# Reviewing a nanobody interface on a DUF2007 domain

The target's only tryptophan is the landmark of this site. It sits on a helix, beside a glutamate and close to two greasy residues, so one small area offers an aromatic face, a negative charge and a nonpolar surface. The target is a DUF2007 domain-containing protein from a termite gut metagenome, and the binder is a nanobody, numbered here sequentially along the chain.

Target: MIEVFSGFSWEAELVKGLLESTGIASMLKTGNLGSILPSSANNVVTVMVSEENYHSAMTVIRSQNVSL

Starting nanobody: DVQLVESGGGLVQAGGSLRVSCAASGRTSDIYTVGWFRQAPGKEREFVAAIRVLFDSTYYADSVKGRFTISRDSAKNTVYLQMNSLKPEDTAVYYCAAMDDLLYYSLDYEGEYDYWGQGTQVTVSS

Predicted structure:
């Protein structure tokens, strides 16, 4: 499994729903990956996909057209 | 290779309002998170606000909630910080910063941000 998005739980749920609506299975993972960070108050939820689906998942996420 | 340029700083009376801008240029297609930080004289740089552009979600430091609003204009590759009800304590150099990834551990930690502007001075007189 490989990470494709991090965010608040509501954002991660939306990304998971989007991926699954296009036929890409995904999982949510909770917790901080960097335990040494000084400000770890934000709970981050990460969306995970299989490695074979990585590029398809990234294409779907990026097609939401919301880069700066 | 992203460049960030802040503008809109200046002198304002307490209780007043000011909007600062962060214009992004270069390889902006991978920028999904923009944050504002500030540094007052003799203090460490502190987080102010961030916006994540995928859903336009916003996050604020407790000291500015209800007074400051972060927003963006995707047509101009620009992020704004609208500062209302300004206090002398808000006097600082304001920096915009950006992450070049969809992944992060903490929005309010300056070490997560890869690109930084040069800053714009905001001075609030009493």
């Amino acid at each position: 499994m490989i990470e494709v998005f991090s965010g608040f739980s509501w954002e991660a749920e939306l990304v998971k729903g989007l991926l699954e609506s296009t036929g890409i299975a995904s999982m949510l993972k909770t917790g901080n990956l960097g335990s040494i960070l000084p400000s770890s108050a934000n709970n981050v939820v990460t969306v995970m996909v299989s490695e074979e689906n990585y590029h398809s998942a990234m294409t779907v996420i990026r097609s939401q057209n919301v880069s700066l | 290779d992203v460049q960030l340029v802040e503008s809109g700083g200046g002198l304002v009376q307490a209780g007043g309002s000011l909007r600062v801008s962060c214009a992004a240029s270069g390889r902006t297609s991978d920028i999904y998170t923009v944050g504002w930080f500030r540094q007052a004289p003799g203090k460490e740089r502190e987080f102010v606000a961030a916006i994540r552009v995928l859903f336009d979600s916003t996050y604020y430091a407790d000291s500015v909630k209800g007074r400051f609003t972060i927003s963006r204009d995707s047509a101009k590759n620009t992020v704004y910080l609208q500062m209302n009800s300004l206090k002398p304590e808000d006097t600082a150099v304001y920096y915009c910063a950006a992450m070049d990834d969809l992944l992060y551990y903490s929005l309010d930690y300056e070490g997560e941000y890869d690109y930084w502007g040069q800053g714009t001075q905001v001075t609030v007189s009493s």

The structures and the outcomes below are all computed, not measured, and whether any of these designs binds in reality is unknown.

In the starting model, the binder's CDR2 places F55 against the target's W10, E11, L14 and V15, while L54 beside it covers F5, Q64 and V66. CDR3 runs along the target's strand at S6, with L102 reaching F5 and M58. CDR1 meets the target's C-terminal end, where I31 and V34 touch L68. Each variant below is compared with the working design of the moment.

1. The first variant is I31V/F55R, one mutation in CDR1 and one in CDR2. It is expected to be a much weaker binder, and the working design stays as it is. I31 rests on the target's L68, and F55 covers W10, E11, L14 and V15; the variant's model gives no trustworthy placement for either replacement. Arginine swaps a nonpolar ring for a charged chain on a mostly nonpolar patch, which may be the larger problem, but the two mutations are not separated.

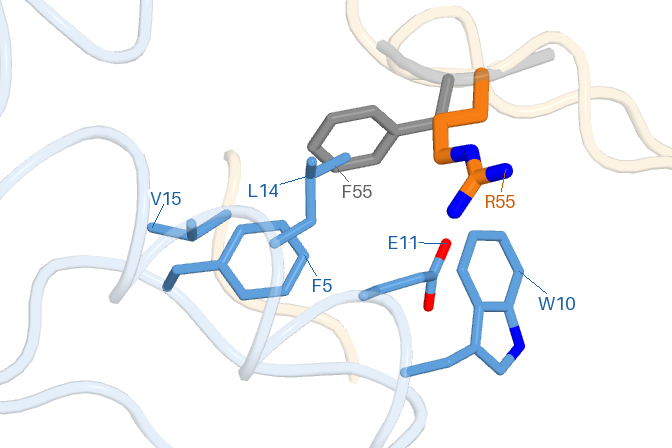
F55R in close-up, with the old side chain gray, the new one orange and the target's F5, W10, E11, L14 and V15 blue. The close-ups each come from a single predicted structure, whose polar contacts are dashed; only those that persist from model to model count as bonds in the text.

2. Next comes Y59T/L102F, pairing the end of CDR2 with CDR3. The calculation favors it, and it becomes the working design. Y59 sits on the target's F8, and T59 keeps only a faint touch there, though the binder's S57 now reaches F8. L102 contacts F5 and M58; F102 keeps both, adds I61 and R62, and retains the backbone pairing with S6. The larger aromatic side chain probably fills this pocket better, although the gain belongs to the pair.

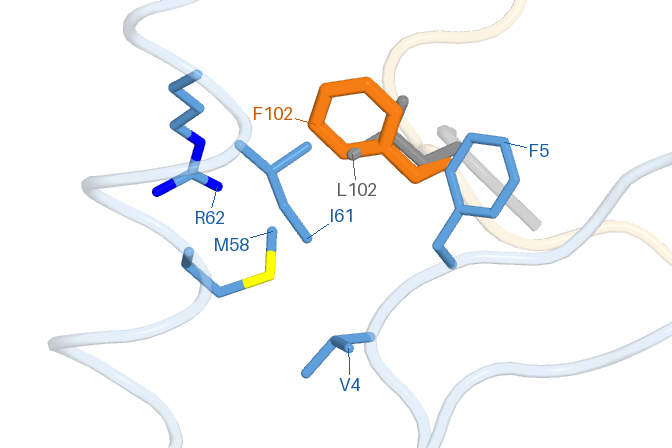
L102F beside the target's V4, F5, M58, I61 and R62.

3. D108F changes a single residue late in CDR3. It is predicted to stabilize the complex, and it is carried forward. D108 only grazes the target's S40, and F108 has no lasting target contact at all. The differences appear elsewhere: the binder's Y32 now packs against R62, R52 forms a salt bridge with E11, and Y104 gains a backbone pairing with S6, while L103 loses E3 and V4. The mutation acts alone, so the benefit is its own, but its direct contacts do not explain it.

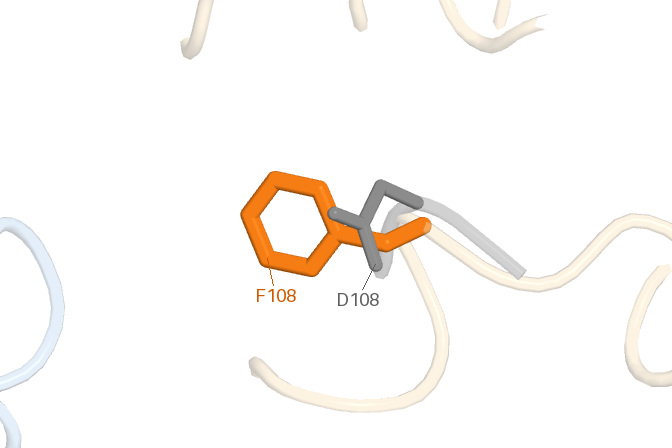
D108F, with the old binder laid onto the new pose and no target residue close enough to be drawn.

4. L54F/F55H/Y105R alters two neighbors in CDR2 and one residue in CDR3. The predicted effect is strongly negative, and the variant is set aside. In the working design L54 packs against the target's F5 and Q64, F55 covers W10, E11, L14 and V15, and Y105 leans on L37. None of the three replacements is placed reliably. Histidine is smaller and more polar than phenylalanine, which may suit the W10 patch poorly, but any of the three could be responsible.

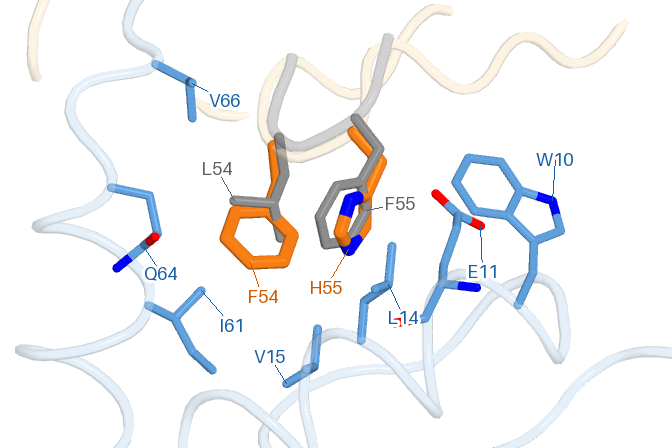
F55H and L54F, laid onto the earlier design's pose, near the target's W10, E11, L14, V15, I61, Q64 and V66.

5. Y32V/F55K/F102H puts one mutation in each CDR. It is predicted to destabilize the complex severely, and the working design is kept. The binder's Y32 packs on the target's R62 and its side chain hydrogen-bonds to that residue's backbone; valine cannot make such a bond. F55 covers the W10 patch, and F102 fills the pocket of F5, M58, I61 and R62. The new residues have no dependable pose. Two nonpolar rings give way to more polar groups, a plausible cause, though the blame cannot be divided.

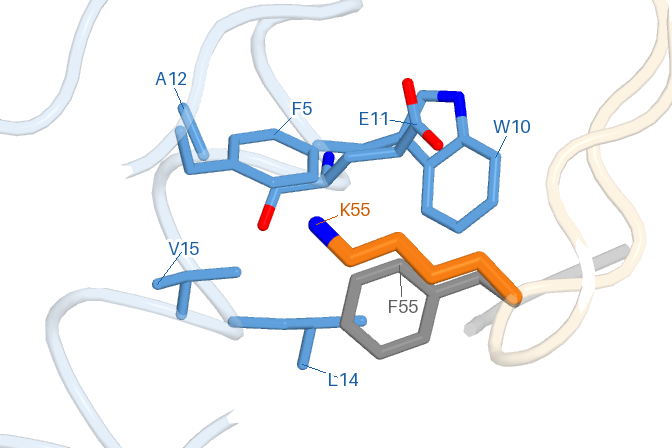
F55K, laid onto the earlier design's pose, near the target's F5, W10, E11, A12, L14 and V15.

6. F102Y is a lone CDR3 mutation that adds one hydroxyl to the ring. The variant is expected to be a weaker binder, so F102 stays. Y102 still packs on the target's F5, M58 and I61 and keeps the backbone pairing with S6, but it loses R62. Elsewhere, the binder's framework residue R72 gains a side-chain hydrogen bond to the backbone of L68, evidently not enough to compensate. The likely reason is the cost of a polar group in a largely nonpolar pocket.

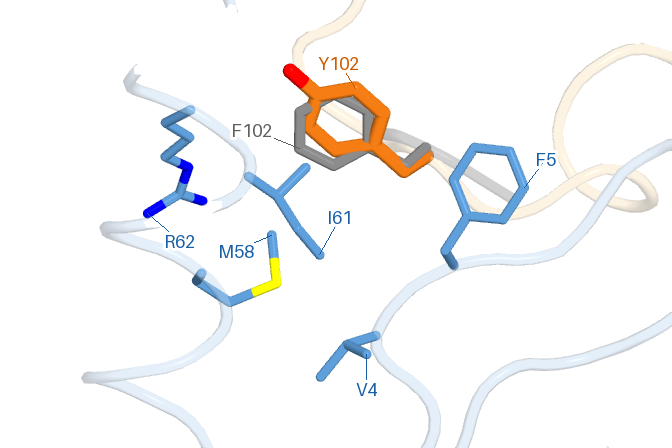
F102Y in the pocket formed by the target's V4, F5, M58, I61 and R62.

7. Y109L, near the end of CDR3, is also tested alone. The calculation sees practically no difference, and the working design is left unchanged. Y109 has only a slight touch on the target's L37, and L109 has no steady contact. With so little interface at stake, a neutral result is unsurprising.

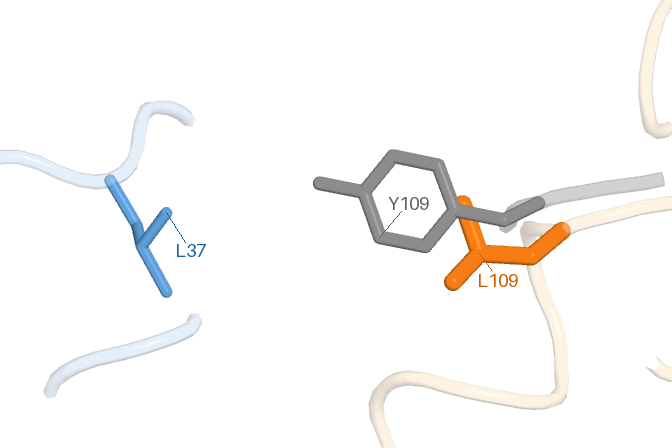
Y109L near the target's L37.

8. R52F/Y109W joins a CDR2 mutation to one in CDR3. It is strongly disfavored by the calculation and goes no further. The side chain of R52 hydrogen-bonds to the backbone of the target's S6 and forms a salt bridge with E11; F52 only skims both residues. F55 gains a contact with F5, but L54 loses its own. At position 109, tryptophan grazes L37 much as tyrosine does. Losing the positive charge opposite E11 is the most visible damage, so R52F is the likelier cause, though it is not isolated.

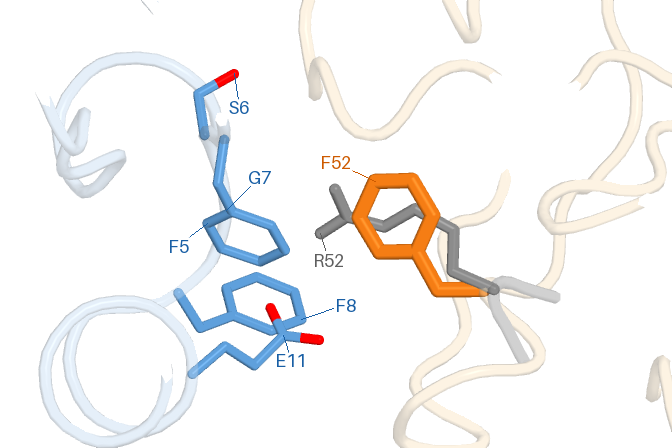
R52F beside the target's F5, S6, G7, F8 and E11.

9. R52M/L54E/L103I changes two CDR2 residues and one in CDR3. It is expected to be a far weaker binder, and the working design remains. R52 supplies the polar links to the target's S6 and E11, L54 packs on F5 and Q64, and L103 rests on F5. The model places none of the replacements with confidence. Methionine cannot form a salt bridge, and glutamate brings a negative charge to a spot where leucine meets F5; either could hurt, and the variant does not say which.

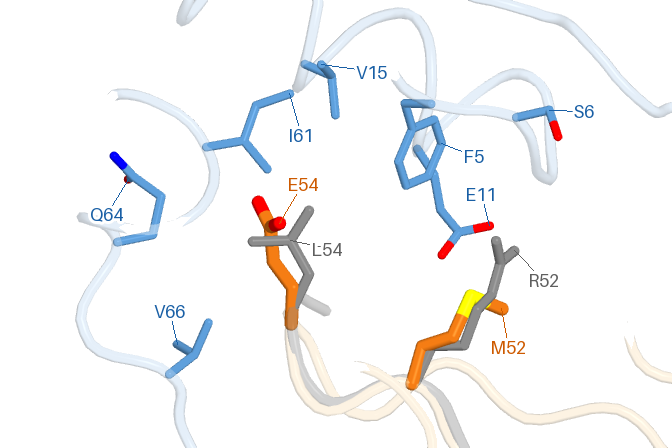
R52M and L54E, laid onto the earlier design's pose, near the target's F5, S6, E11, V15, I61, Q64 and V66.

10. F55Y adds a hydroxyl to the CDR2 ring at the tryptophan patch. The variant is predicted to bind more strongly, and Y55 enters the working design. The new ring still packs on the target's W10, E11 and L14 but gives up V15, while the binder's S57 gains packing on E11. Since this is the only mutation, the improvement is its own. Tyrosine keeps the aromatic ring and adds some polarity, which may suit a patch that mixes nonpolar residues with E11.

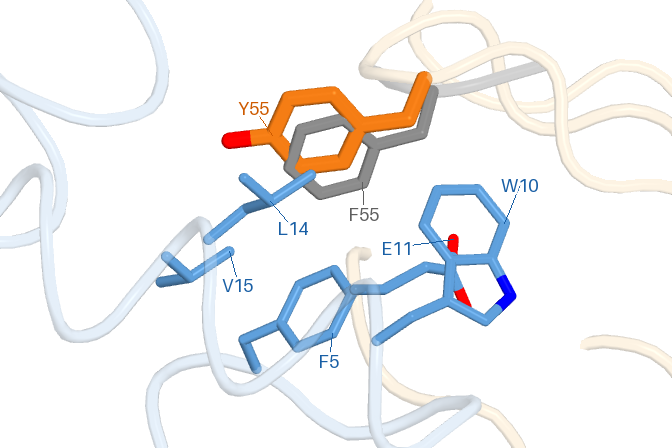
F55Y against the target's F5, W10, E11, L14 and V15.

11. L54V/Y109M trims a CDR2 side chain and changes the CDR3 tail. The predicted effect is strongly negative, and neither mutation is kept. L54 packs on the target's F5 and Q64; V54 merely brushes I61 and Q64. The binder's Y32 also loses its packing on V66. Position 109 has no steady contact before or after. The shorter valine probably leaves the F5 surface poorly covered, though Y109M is not tested separately.

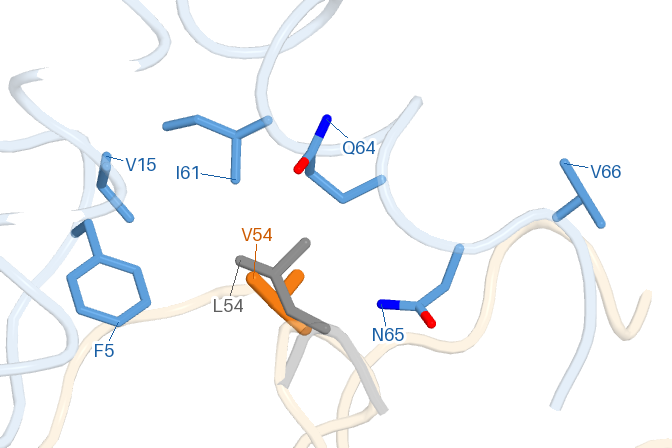
L54V near the target's F5, V15, I61, Q64, N65 and V66.

12. M99G/Y105D/Y109R makes three changes within CDR3. The calculation favors the trio, and it becomes the working design. Only Y105 had a steady contact, packing on the target's L37, and D105 gives that up; positions 99 and 109 have none before or after. The contacts therefore do not explain the gain, and no single mutation can claim it.

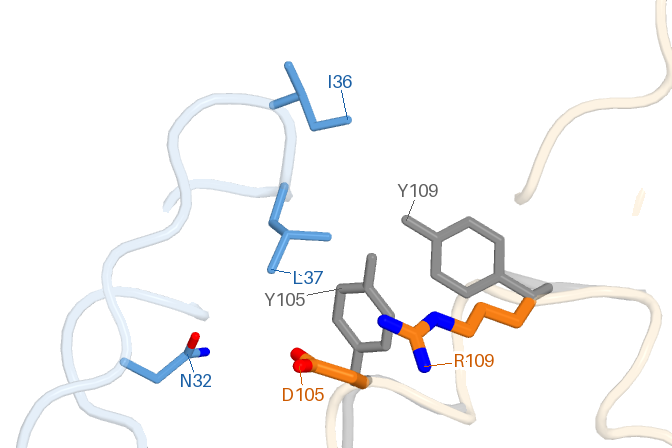
Y105D and Y109R near the target's N32, I36 and L37.

13. L54Q/L103Y exchanges two leucines, one in CDR2 and one in CDR3. It is expected to be a weaker binder, and both leucines stay. Q54 loses L54's packing on the target's F5 and only skims L18, I61 and Q64. Y103 also leaves F5, but packs on E3 and V4, and its side chain hydrogen-bonds to the backbone of E3. Meanwhile, Y32 loses its hydrogen bond to R62's backbone. The new polar contact seems not to repay the lost nonpolar packing, though the two mutations share the result.

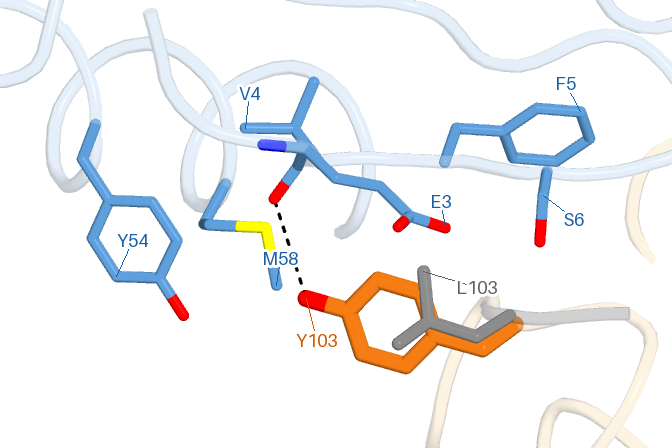
L103Y near the target's E3, V4, F5, S6, Y54 and M58.

14. V34T is a lone change in CDR1, nearly equal in size but more polar. The calculation disfavors it, and V34 is retained. Valine packs on the target's L68, whereas threonine hardly reaches it. A polar hydroxyl facing a leucine is a reasonable explanation.

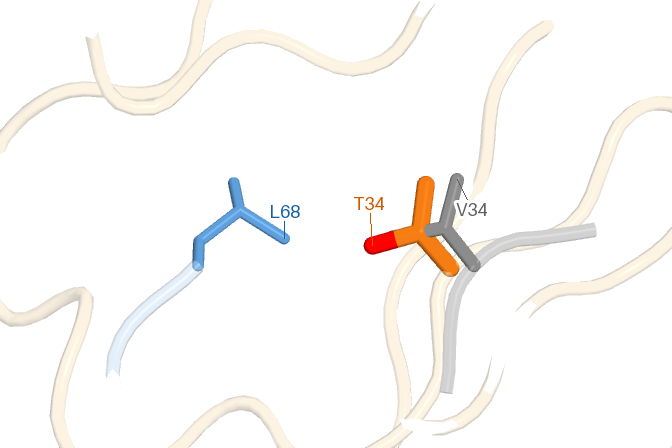
V34T near the target's L68.

15. L54I/F102Y/Y104S spans CDR2 and CDR3. It is predicted to destabilize the complex strongly, and the working design stands. I54 keeps the contacts with the target's F5 and Q64, and Y102 keeps F5, M58, I61, R62 and the pairing with S6. S104 retains one backbone hydrogen bond to S6 but loses the backbone pairing and all packing on S6, G7 and V44. Y32 also loses its bond to R62's backbone. Serine's small size probably matters most, but the trio is not separated.

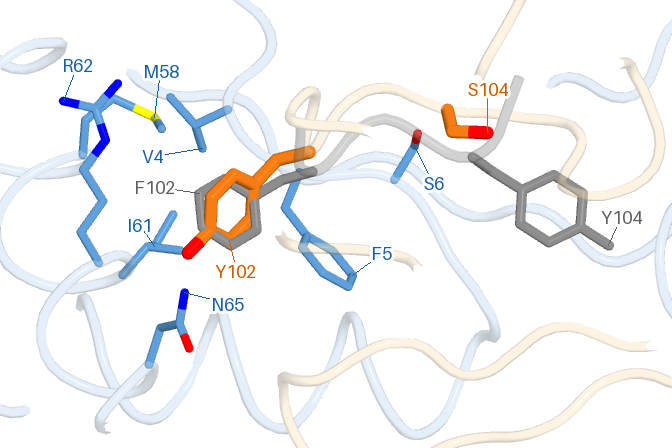
F102Y and Y104S near the target's V4, F5, S6, M58, I61, R62 and N65.

16. Y55G/D105G/F108D removes the CDR2 ring and alters two CDR3 positions. The variant is expected to be a much weaker binder and is not adopted. Y55 packs on the target's W10, E11 and L14; glycine has no side chain with which to do so. Positions 105 and 108 have no steady contact to lose. None of the new residues is placed reliably. The missing ring is a likely cause, but F108D may contribute.

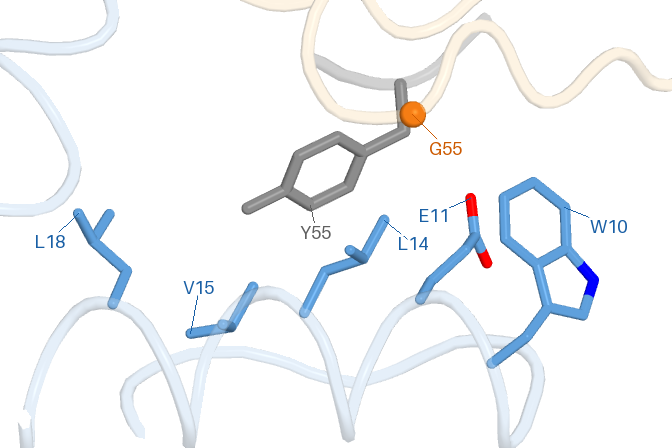
Y55G near the target's W10, E11, L14, V15 and L18.

The best design overall is therefore the one adopted with M99G/Y105D/Y109R, which also carries Y59T, L102F, D108F and F55Y. It is predicted to be a far stronger binder than the starting nanobody.

Final nanobody: DVQLVESGGGLVQAGGSLRVSCAASGRTSDIYTVGWFRQAPGKEREFVAAIRVLYDSTTYADSVKGRFTISRDSAKNTVYLQMNSLKPEDTAVYYCAAGDDFLYDSLFREGEYDYWGQGTQVTVSS

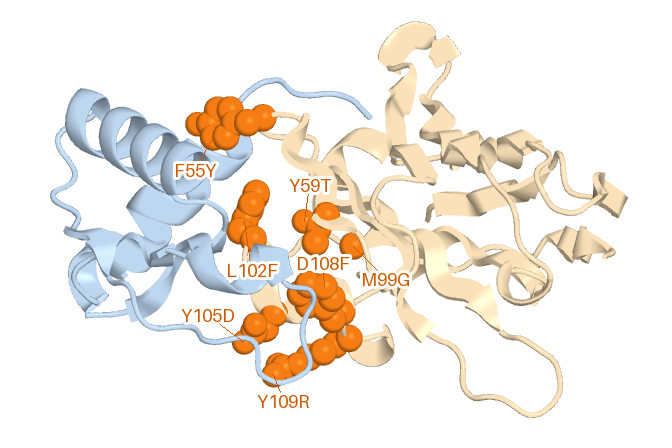
The whole final complex, with the target pale blue, the binder pale orange and the side chains that differ from the start shown as orange spheres.

What this target wants, as far as the predictions go, is an aromatic side chain at binder position 55, over W10, E11 and L14. Tyrosine is favored over phenylalanine there, while arginine, lysine, histidine and glycine appear only in losing combinations. Position 102 needs a nonpolar aromatic for the pocket of F5, M58, I61 and R62: phenylalanine does better than tyrosine in a direct comparison. The same hydroxyl is thus favored at one site and disfavored at the other.

Position 54 seems to want leucine against F5 and Q64, since every variant that replaces it does worse, though always with company. Arginine at 52 links S6 and E11, and both variants that remove it fare badly. Y104 adds packing and backbone bonds at S6, and its large side chain looks worth keeping. At the C-terminal end, V34 should remain nonpolar to meet L68, and Y32 is probably best left alone for its contacts with R62.

The outer part of CDR3 is more permissive, but its effects are harder to read: phenylalanine at 108 helps without touching the target steadily, and the changes at 99, 105 and 109 help only as a set. The predictions favor keeping the nonpolar contacts and the R52 charge pair intact, avoiding polar or shortened side chains where the binder meets F5 or L68, and testing the bundled mutations one at a time.